Engineer: This site on an archaeal acylphosphatase mixes aromatic and aliphatic side chains with positive charges and exposed loop backbone. How does an antibody Fv satisfy both kinds of chemistry?

The target sequence is: MIRAHVIFEGKVQGVYFRAFVKKISDEMGINGWVKNLSDGNVEAVFEGEKDIVEKVIERCSTEHPRAIVRNTKISWEEPEHIIGFEIKY

The starting Fv is: VH: QVQLPESGPRLVKPSETLSLTCSVSGEPVTSKDALWTWIRQHPGKGLEWIGNILGTTFTIYSPSLKTRLTISIDTSKNQFYLRLNSATAADTAVYYCARGRLGETPNGGYFFEIEVWGQGTTVTVSS VL: DIVMTQSPLSLPVTPGEPASISCRSSQSLLDSNGENLLDWYLQKPGQSPQLLIYLASNRASGVPDRFSGSGSGTYFTLKISRVEAEDVGVYYCMQIEYDQITFGQGTKVEIK

Structure prediction before any mutation:
């Protein structure tokens, strides 16, 4: 169990990006949350097995049909044991 | 010149699957700015969004329908589909397929508009 | 879930008079770039809906300038400065901000 705090930077708002992050996380059994930031970037937290969390982050950064993720900033943290994956508004 | 005729059975029995096809002409269903969309209108009521598909695999579903709902694309036939399992009388409606477009605002953000609508097809769920 | 509430639901009009329709959202539709993600559609009798106004205030191509939209955040208004007979139908507001598409209930505009 590991926790990643991630900032997705780029053209990532207004294209269902948060819904895409939730879809990938649910498919791979990763818990956490995702929200839009006021600066136009997207913030997320991922909790799960390290290899799976790293794969989720990679898929979220590269597989969206329209979003442009220019940079992905990752910080590793102590797990809070979140249940499920939630989009925060 | 995008045209979006809907097709499928007009009568569906309760508990069966409601299935519709949208045939896309005038552009490839793989167009990158398209959100292929299903919307319905119940008798005497307003519009209800069902779901979208962006690209060929990324689906977004109405929360109230998502447990029964599948939207998919067949690129070789240039079509996209609606399947709604376990139909009830509450699913009786006119069903539209539509082309949504993600545009850019002057401030560099995105906006969505429903650019082209199909003619609509009435589906009745009844014994 | 986002609730979109239109008022009035029925609007009988006399041609040549102004009309006004309101749309209220249960949550703000203002995005991080300062745009209000709210559109207006008109469904004329026997037709599919058509876009009138996008981003709260911008007229779609081919829409007459008697149509105007305004508002921000949670409250939006569509105005018709002089109603014409061709303007009858059901008007819908639509929001797109919260990873869902939500329509208002519709406002039926008809000649009295």
């Amino acid at each position: 169990m590991i926790r990643a705090h991630v900032i997705f930077e780029g053209k990532v708002q207004g294209v269902y990006f948060r819904a895409f992050v939730k879809k990938i996380s649910d498919e791979m059994g990763i818990n956490g949350w995702v929200k839009n930031l006021s600066d136009g970037n997207v913030e997320a937290v991922f909790e799960g097995e390290k290899d799976i969390v790293e794969k989720v982050i990679e898929r979220c950064s590269t597989e969206h049909p329209r979003a442009i993720v220019r940079n992905t900033k990752i910080s590793w943290e102590e797990p809070e044991h979140i249940i499920g994956f939630e989009i925060k508004y | 010149q995008v045209q979006l005729p809907e097709s499928g059975p007009r009568l569906v029995k309760p508990s069966e699957t409601l299935s519709l096809t949208c045939s896309v002409s005038g552009e490839p269903v793989t167009s990158k700015d398209a959100l292929w969309t299903w919307i319905r209108q119940h008798p005497g009521k307003g519009l209800e969004w069902i779901g979208n598909i962006l690209g060929t695999t990324f689906t977004i579903y109405s929360p109230s329908l998502k447990t029964r709902l599948t939207i998919s694309i067949d690129t070789s036939k240039n079509q996209f589909y609606l399947r709604l399992n376990s139909a009830t009388a509450a699913d009786t409606a006119v069903y539209y397929c539509a082309r949504g477009r993600l545009g850019e605002t002057p401030n560099g953000g995105y906006f969505f508009e429903i650019e082209v609508w199909g003619q609509g097809t009435t589906v009745t769920v009844s014994s | 879930d986002i609730v979109m509430t239109q008022s009035p639901l029925s609007l009988p009009v006399t041609p040549g008079e102004p009309a006004s329709i309101s749309c209220r959202s249960s949550q703000s539709l203002l995005d991080s770039n300062g745009e209000n993600l709210l559109d207006w559609y008109l469904q004329k009798p026997g037709q599919s809906p058509q876009l009138l106004i996008y981003l709260a205030s911008n007229r779609a191509s081919g829409v007459p300038d008697r149509f105007s939209g305004s508002g921000s955040g949670t409250y939006f208004t569509l105005k018709i400065s002089r109603v014409e007979a061709e303007d009858v139908g059901v008007y819908y507001c639509m929001q797109i901000e919260y990873d869902q598409i939500t329509f208002g209930q519709g406002t039926k505009v008809e000649i009295k």

Analyst: All structures and binding outcomes here are predicted, not measured. Numbering runs sequentially along each chain, without an antibody scheme. Binder residues carry VH or VL, and the rest belong to the target.

Initially, VH Leu35, VH Asn52, VH Phe58 and VH Ile60 surround the target's Tyr16. VH Leu54 rests against Pro65 and Arg66, while the third VL loop meets Arg18 and Tyr89.

Engineer: Does VH Ile60→Leu with VL Asp99→Gly hurt binding?

Analyst: Yes, predicted binding falls sharply. VH Ile60 lies against Tyr16, while VL Asp99 touches Tyr16 and Ala19, salt-bridges Arg18 and hydrogen-bonds Tyr89. Glycine cannot supply those side-chain interactions, but the variant has no reliable placement, and neither swap can be singled out.

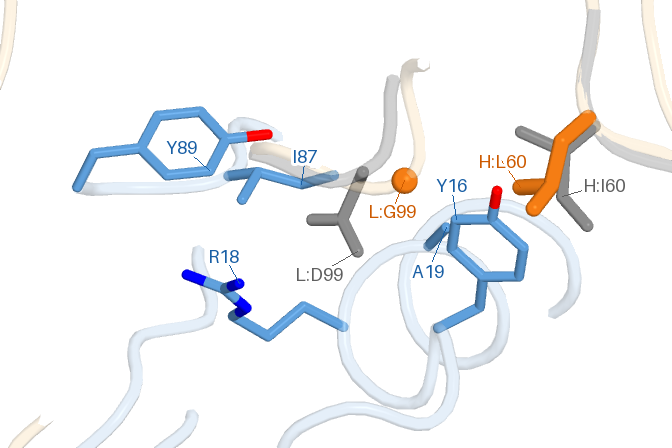
VL Asp99→Gly and VH Ile60→Leu on the earlier pose, with old side chains gray, new ones orange, and target Tyr16, Arg18, Ala19, Ile87 and Tyr89 blue. Throughout, dashed lines are the polar contacts of just the one model drawn; a bond that most other predictions lack is treated as absent in the text.

Engineer: What happens with VH Asn52→Val and VH Gly55→Glu?

Analyst: Modelled binding decreases greatly. The glutamate reaches Pro65 and pairs with Arg66, but valine cannot keep the asparagine's hydrogen bond to Tyr16, and VL Asp99 loses its bond to Tyr89. Those losses may outweigh the new salt bridge.

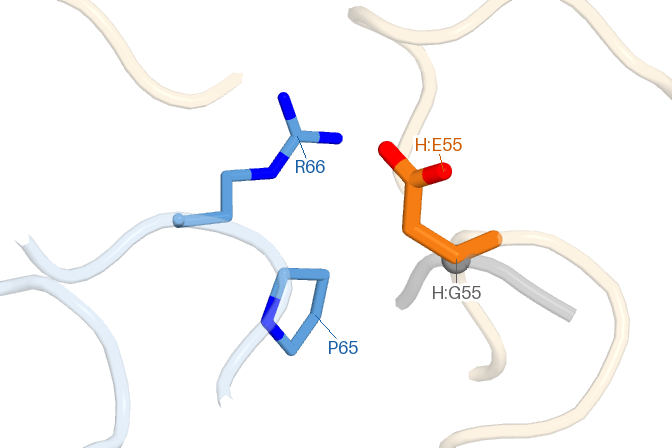
VH Gly55→Glu beside target Pro65 and Arg66.

Engineer: Would you expect VL Tyr98→Arg to help engagement?

Analyst: No, it should hinder it. Arginine still leans on Tyr89 and adds a backbone hydrogen bond there. However, VL Asp99 loses its bond to Tyr89 and VH Phe58 leaves His64. A positive charge near Arg18 may unsettle the fit.

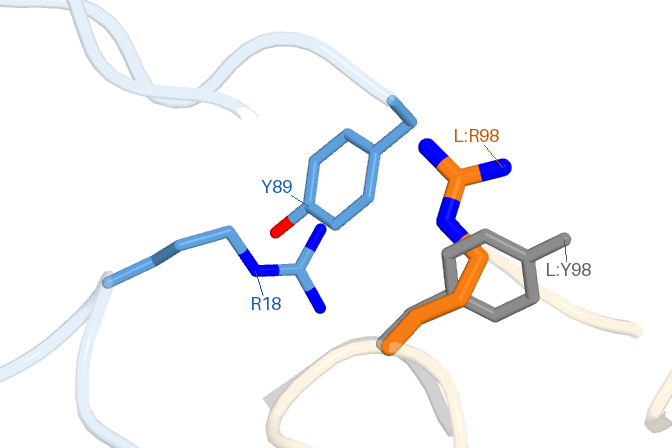
VL Tyr98→Arg with target Arg18 and Tyr89.

Engineer: Does VH Glu104→Asp with VL Tyr98→Phe hurt?

Analyst: No, predicted binding is essentially unchanged. The shorter acid keeps the Lys11 salt bridge and adds Arg66, which VH Tyr110 now also contacts. Phenylalanine stays against Tyr89 and gains a backbone hydrogen bond, suggesting the hydroxyl is dispensable. The extra contacts bring no clear benefit, so the starting design remains the baseline.

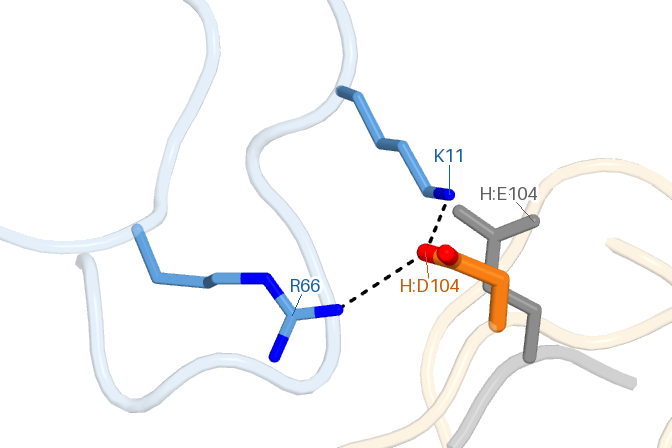
VH Glu104→Asp with target Lys11 and Arg66.

Engineer: Suppose VH Asn52→Trp accompanies VH Gly55→Glu. What happens?

Analyst: Computed binding drops steeply, and no dependable complex emerges. Tryptophan may be too bulky for the spot where asparagine bonds to Tyr16. Both replacements of that asparagine come with the same glutamate, though, so losing the glycine beside Pro65 could also be responsible.

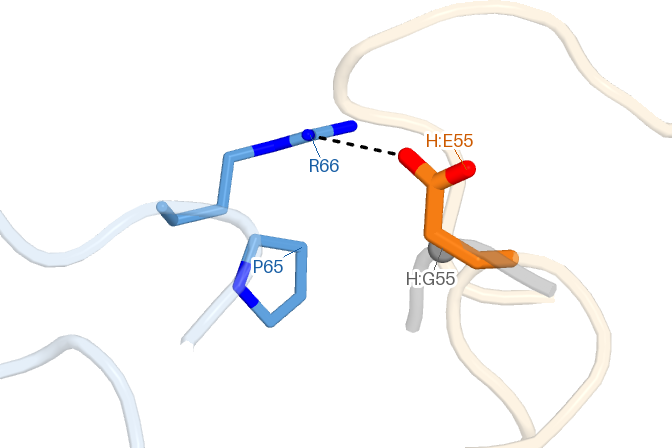
VH Gly55→Glu near target Pro65 and Arg66.

Engineer: Should VH Ile60→Val help?

Analyst: No, modelled engagement seems unaffected. Valine is shorter but still reaches Tyr16, and VH Asn52 now nestles against that residue too. Either branched side chain appears adequate, and the baseline keeps isoleucine.

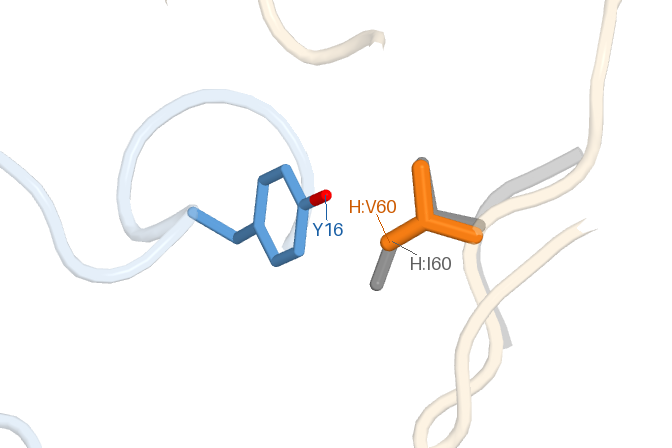
VH Ile60→Val beside target Tyr16.

Engineer: Do VH Lys32→Arg and VH Phe112→Gln hurt binding?

Analyst: No, they are predicted to help, and both enter the baseline. In the first VH loop, lysine only grazes Arg66, whereas arginine makes a backbone hydrogen bond to it, despite bringing like charges together. In the third, glutamine replaces a phenylalanine with no lasting contact, and both touches and hydrogen-bonds Tyr16. Its amide plausibly suits a partly polar tyrosine, but either swap could drive the gain.

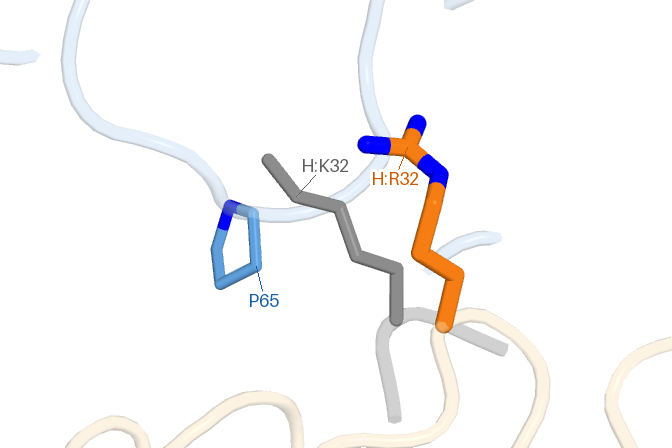
VH Lys32→Arg with target Pro65.

Engineer: What does VH Ile60→Val do on this baseline?

Analyst: Predicted binding stays put. Contact with Tyr16 persists, and although the charge of VH Arg32 no longer sits close to Arg66, no clear advantage follows. Isoleucine stays.

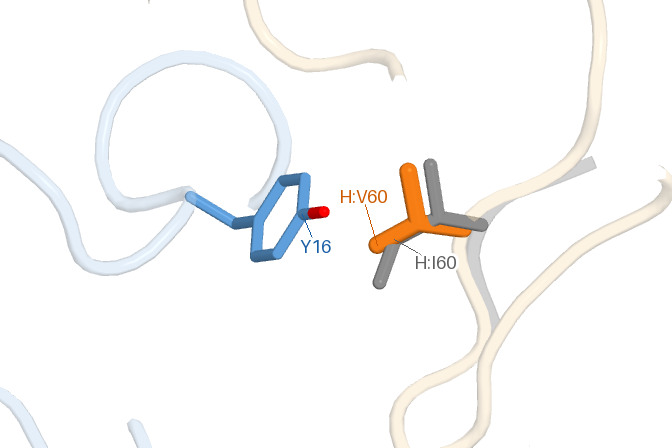
VH Ile60→Val next to target Tyr16.

Engineer: Would you expect VL Asp99→Leu to help?

Analyst: No, it should hinder engagement severely. Leucine keeps contact with Ala19 and reaches Ile87, but gives up the Arg18 salt bridge and the Tyr89 hydrogen bond. A new bond from VL Ser32 to the Leu37 backbone does not compensate. This lone swap suggests that the position needs polar chemistry.

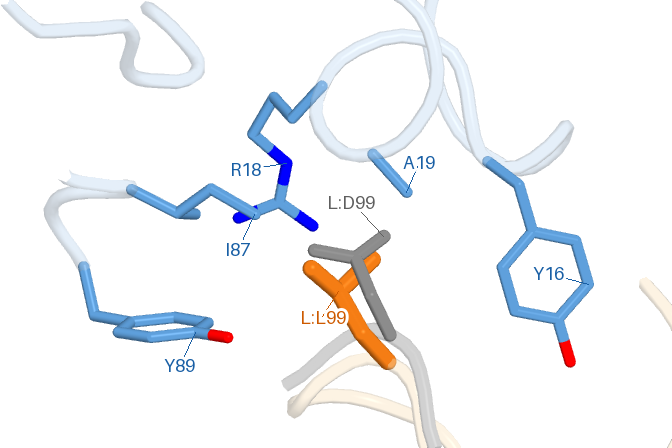
VL Asp99→Leu among target Tyr16, Arg18, Ala19, Ile87 and Tyr89.

Engineer: Does VH Leu54→Asp with VL Ser32→Gln hurt?

Analyst: Yes, badly, in the prediction. The leucine covers Pro65 and Arg66, while the serine just brushes Gln13, Leu37 and Ser38. Aspartate may forfeit useful nonpolar surface, or glutamine may crowd its neighbours. Without a trustworthy placement, the contacts cannot decide.

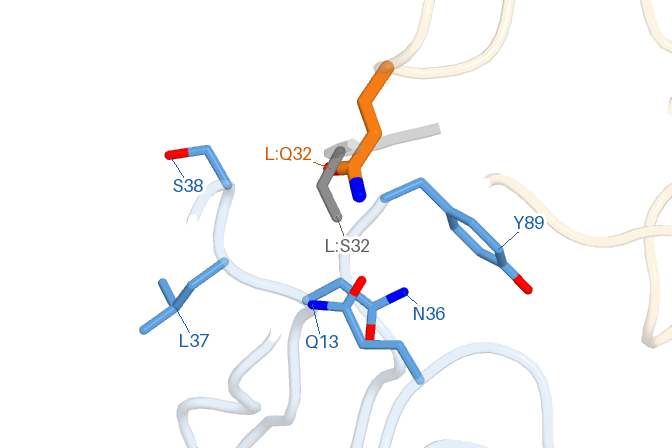
VL Ser32→Gln with target Gln13, Asn36, Leu37, Ser38 and Tyr89.

Engineer: What happens with VH Leu35→Phe and VH Tyr110→Phe?

Analyst: Modelled binding increases, and both carry forward. VH Phe35 loses the leucine's contact with Tyr16, while VH Leu54 shifts from Pro65 onto that tyrosine. VH Phe110 stays over Lys11, Gly14 and Val15 and adds a backbone-to-backbone bond with Gln13. VH Ser31 and VH Ala34 gain backbone bonds to Arg66.

The pair seems to reseat the loops favorably, even though VL Asp99 loses its Arg18 salt bridge. Neither swap's share is isolated.

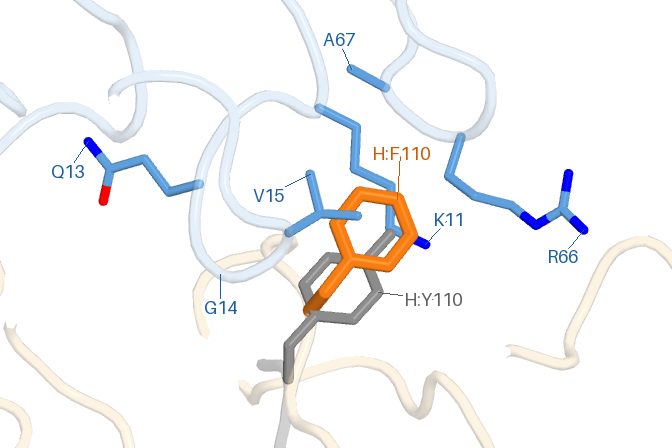
VH Tyr110→Phe with target Lys11, Gln13, Gly14, Val15 and Arg66.

Engineer: Should VH Ala34→Ser help engagement?

Analyst: Yes, it is expected to help, and it joins the baseline. Serine keeps alanine's backbone bond to Arg66, so its own contacts do not explain the gain. Elsewhere, VH Arg32 bonds to the Pro65 backbone and VH Leu54 reaches Val15, while VH Glu104 loses its bridge to Lys11. The small polar side chain may act by adjusting the first VH loop.

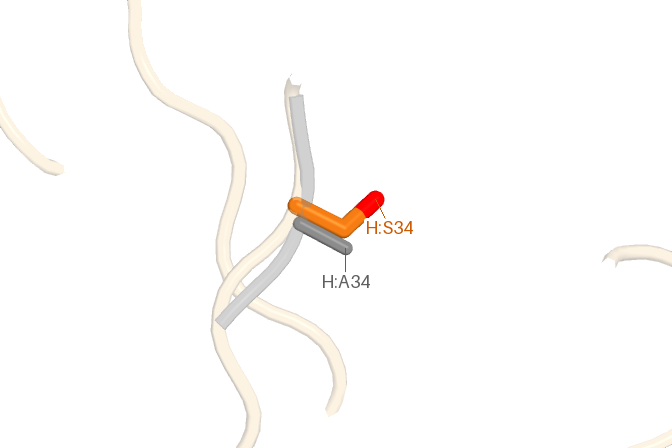
VH Ala34→Ser, with no target residue near enough to show.

Engineer: Does VH Gly55→Pro hurt?

Analyst: Yes, predicted binding suffers greatly. Both residues only skim the target around Pro65, but neighbouring VH Leu54 comes away from Val15 and Arg66, and VH Ser31 loses its Arg66 bond. Proline's ring probably forbids a backbone shape that glycine allows in the second VH loop.

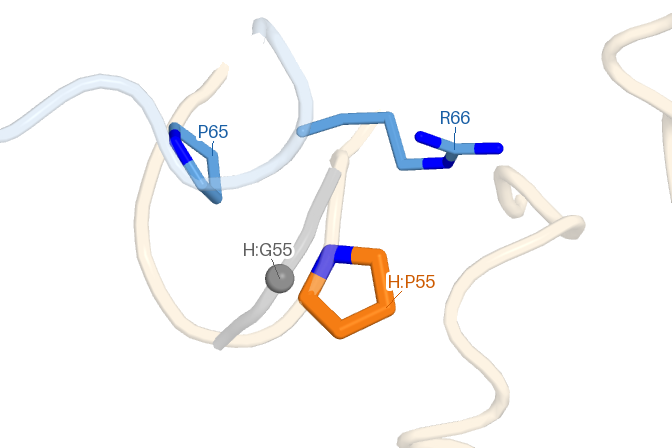
VH Gly55→Pro beside target Pro65 and Arg66.

Engineer: And if the swap is VL Asp31→Arg?

Analyst: Computed binding decreases sharply. This aspartate in the first VL loop pairs with Arg18 and hydrogen-bonds Asn36, whereas arginine merely rests on Gln13. VL Ser32 changes partners as well. Reversing a charge that faces Arg18 is the likely cost.

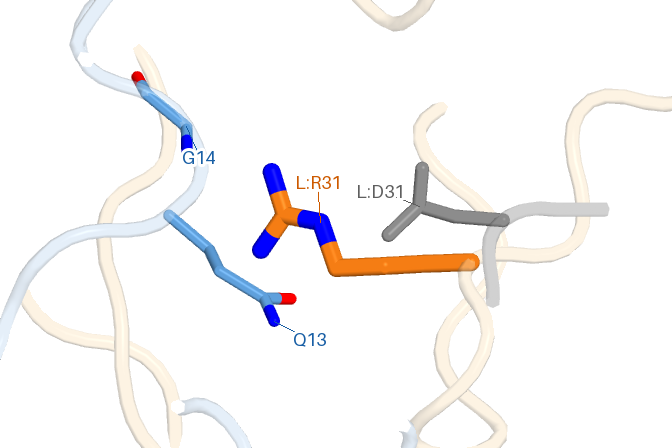
VL Asp31→Arg near target Gln13 and Gly14, with the old binder laid onto the new pose.

Engineer: Would VH Gly109→Gln with VL Asp99→Glu help?

Analyst: No, the pair should hinder engagement. Glutamine loses the glycine's faint contact with Lys11 and Gln13. Glutamate bridges to Arg18 and touches Tyr16, Ala19 and Ile87, but leaves Tyr89. VH Leu54 also loses Val15 and Arg66, and VH Phe110 its Gln13 bond. Either larger side chain might displace the loops in this round.

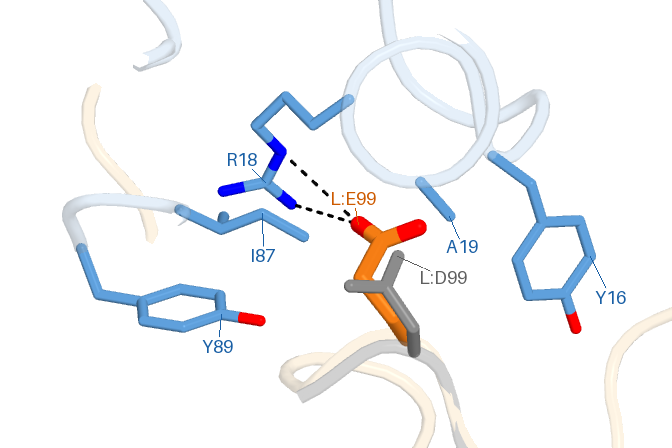
VL Asp99→Glu among target Tyr16, Arg18, Ala19, Ile87 and Tyr89.

Engineer: Does VL Tyr98→Arg with VL Asp99→Glu hurt?

Analyst: Yes, modelled binding is much weaker. Arginine stays against Tyr89, and glutamate keeps the Tyr89 hydrogen bond while bridging to Arg18. Across the interface, however, VH Ser31 and VH Ser34 lose their backbone bonds to Arg66, and VH Leu54 leaves Val15. Added salt bridges, including VH Asp33 to Arg66, apparently cannot replace that fit.

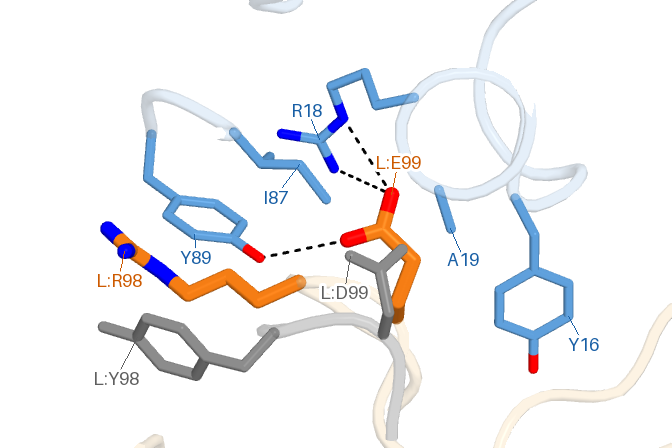
VL Tyr98→Arg and VL Asp99→Glu with target Tyr16, Arg18, Ala19, Ile87 and Tyr89.

Engineer: What happens with VH Gly55→Pro and VH Gln112→Phe?

Analyst: Predicted binding falls steeply, leaving no credible arrangement to inspect. Phenylalanine lacks the amide with which glutamine can bond to Tyr16 and the Gly14 backbone. But the proline near Pro65 is already very damaging alone, so this round cannot establish the glutamine's worth.

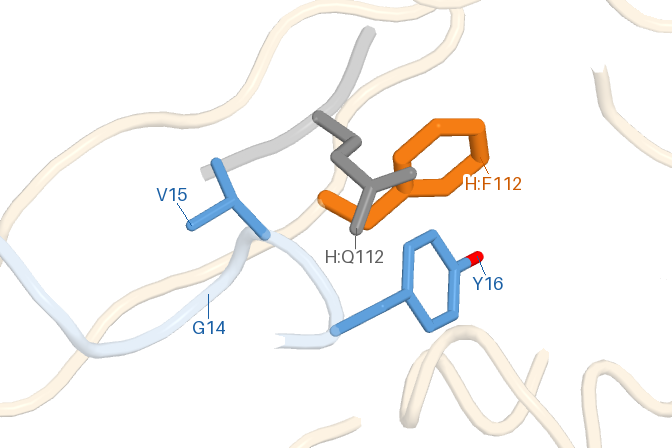
VH Gln112→Phe laid onto the earlier pose, with target Gly14, Val15 and Tyr16.

Engineer: Which design comes out best overall?

Analyst: The one carrying VH Lys32→Arg, VH Ala34→Ser, VH Leu35→Phe, VH Tyr110→Phe and VH Phe112→Gln, with VL unchanged. Its predicted binding is far better than the start's, and its interface is modelled with confidence.

Its sequence is: VH: QVQLPESGPRLVKPSETLSLTCSVSGEPVTSRDSFWTWIRQHPGKGLEWIGNILGTTFTIYSPSLKTRLTISIDTSKNQFYLRLNSATAADTAVYYCARGRLGETPNGGFFQEIEVWGQGTTVTVSS VL: DIVMTQSPLSLPVTPGEPASISCRSSQSLLDSNGENLLDWYLQKPGQSPQLLIYLASNRASGVPDRFSGSGSGTYFTLKISRVEAEDVGVYYCMQIEYDQITFGQGTKVEIK

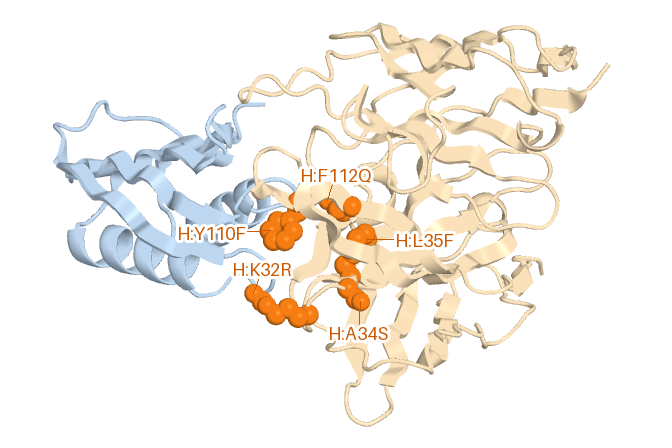
The whole final complex, with the target pale blue, the binder pale orange and side chains that differ from the start as orange spheres.

Engineer: So what does this target want from a binder?

Analyst: The predictions favor surrounding Val15 and Tyr16 with nonpolar side chains: VH Leu54, VH Phe58, VH Leu102, VH Phe110, and isoleucine or valine at VH position 60. Amides at VH Asn52 and VH Gln112 supply hydrogen bonds to Tyr16. Arg66 is met through backbone bonds from VH Ser31, VH Arg32 and VH Ser34, with serine preferred over alanine at the last of these.

Around Arg18 and Tyr89, they favor short acids at VL Asp31 and VL Asp99 and an aromatic ring at VL position 98.

They disfavor arginine at VL positions 31 and 98, leucine at VL position 99 and proline at VH position 55. Replacing VH Asn52 or VH Leu54, or lengthening VL Asp99 to glutamate, also looks risky, though that evidence comes only from paired swaps. Despite the target's positive charges, extra salt bridges are a poor guide, and the predictions favor preserving the loops' packing and backbone hydrogen bonds.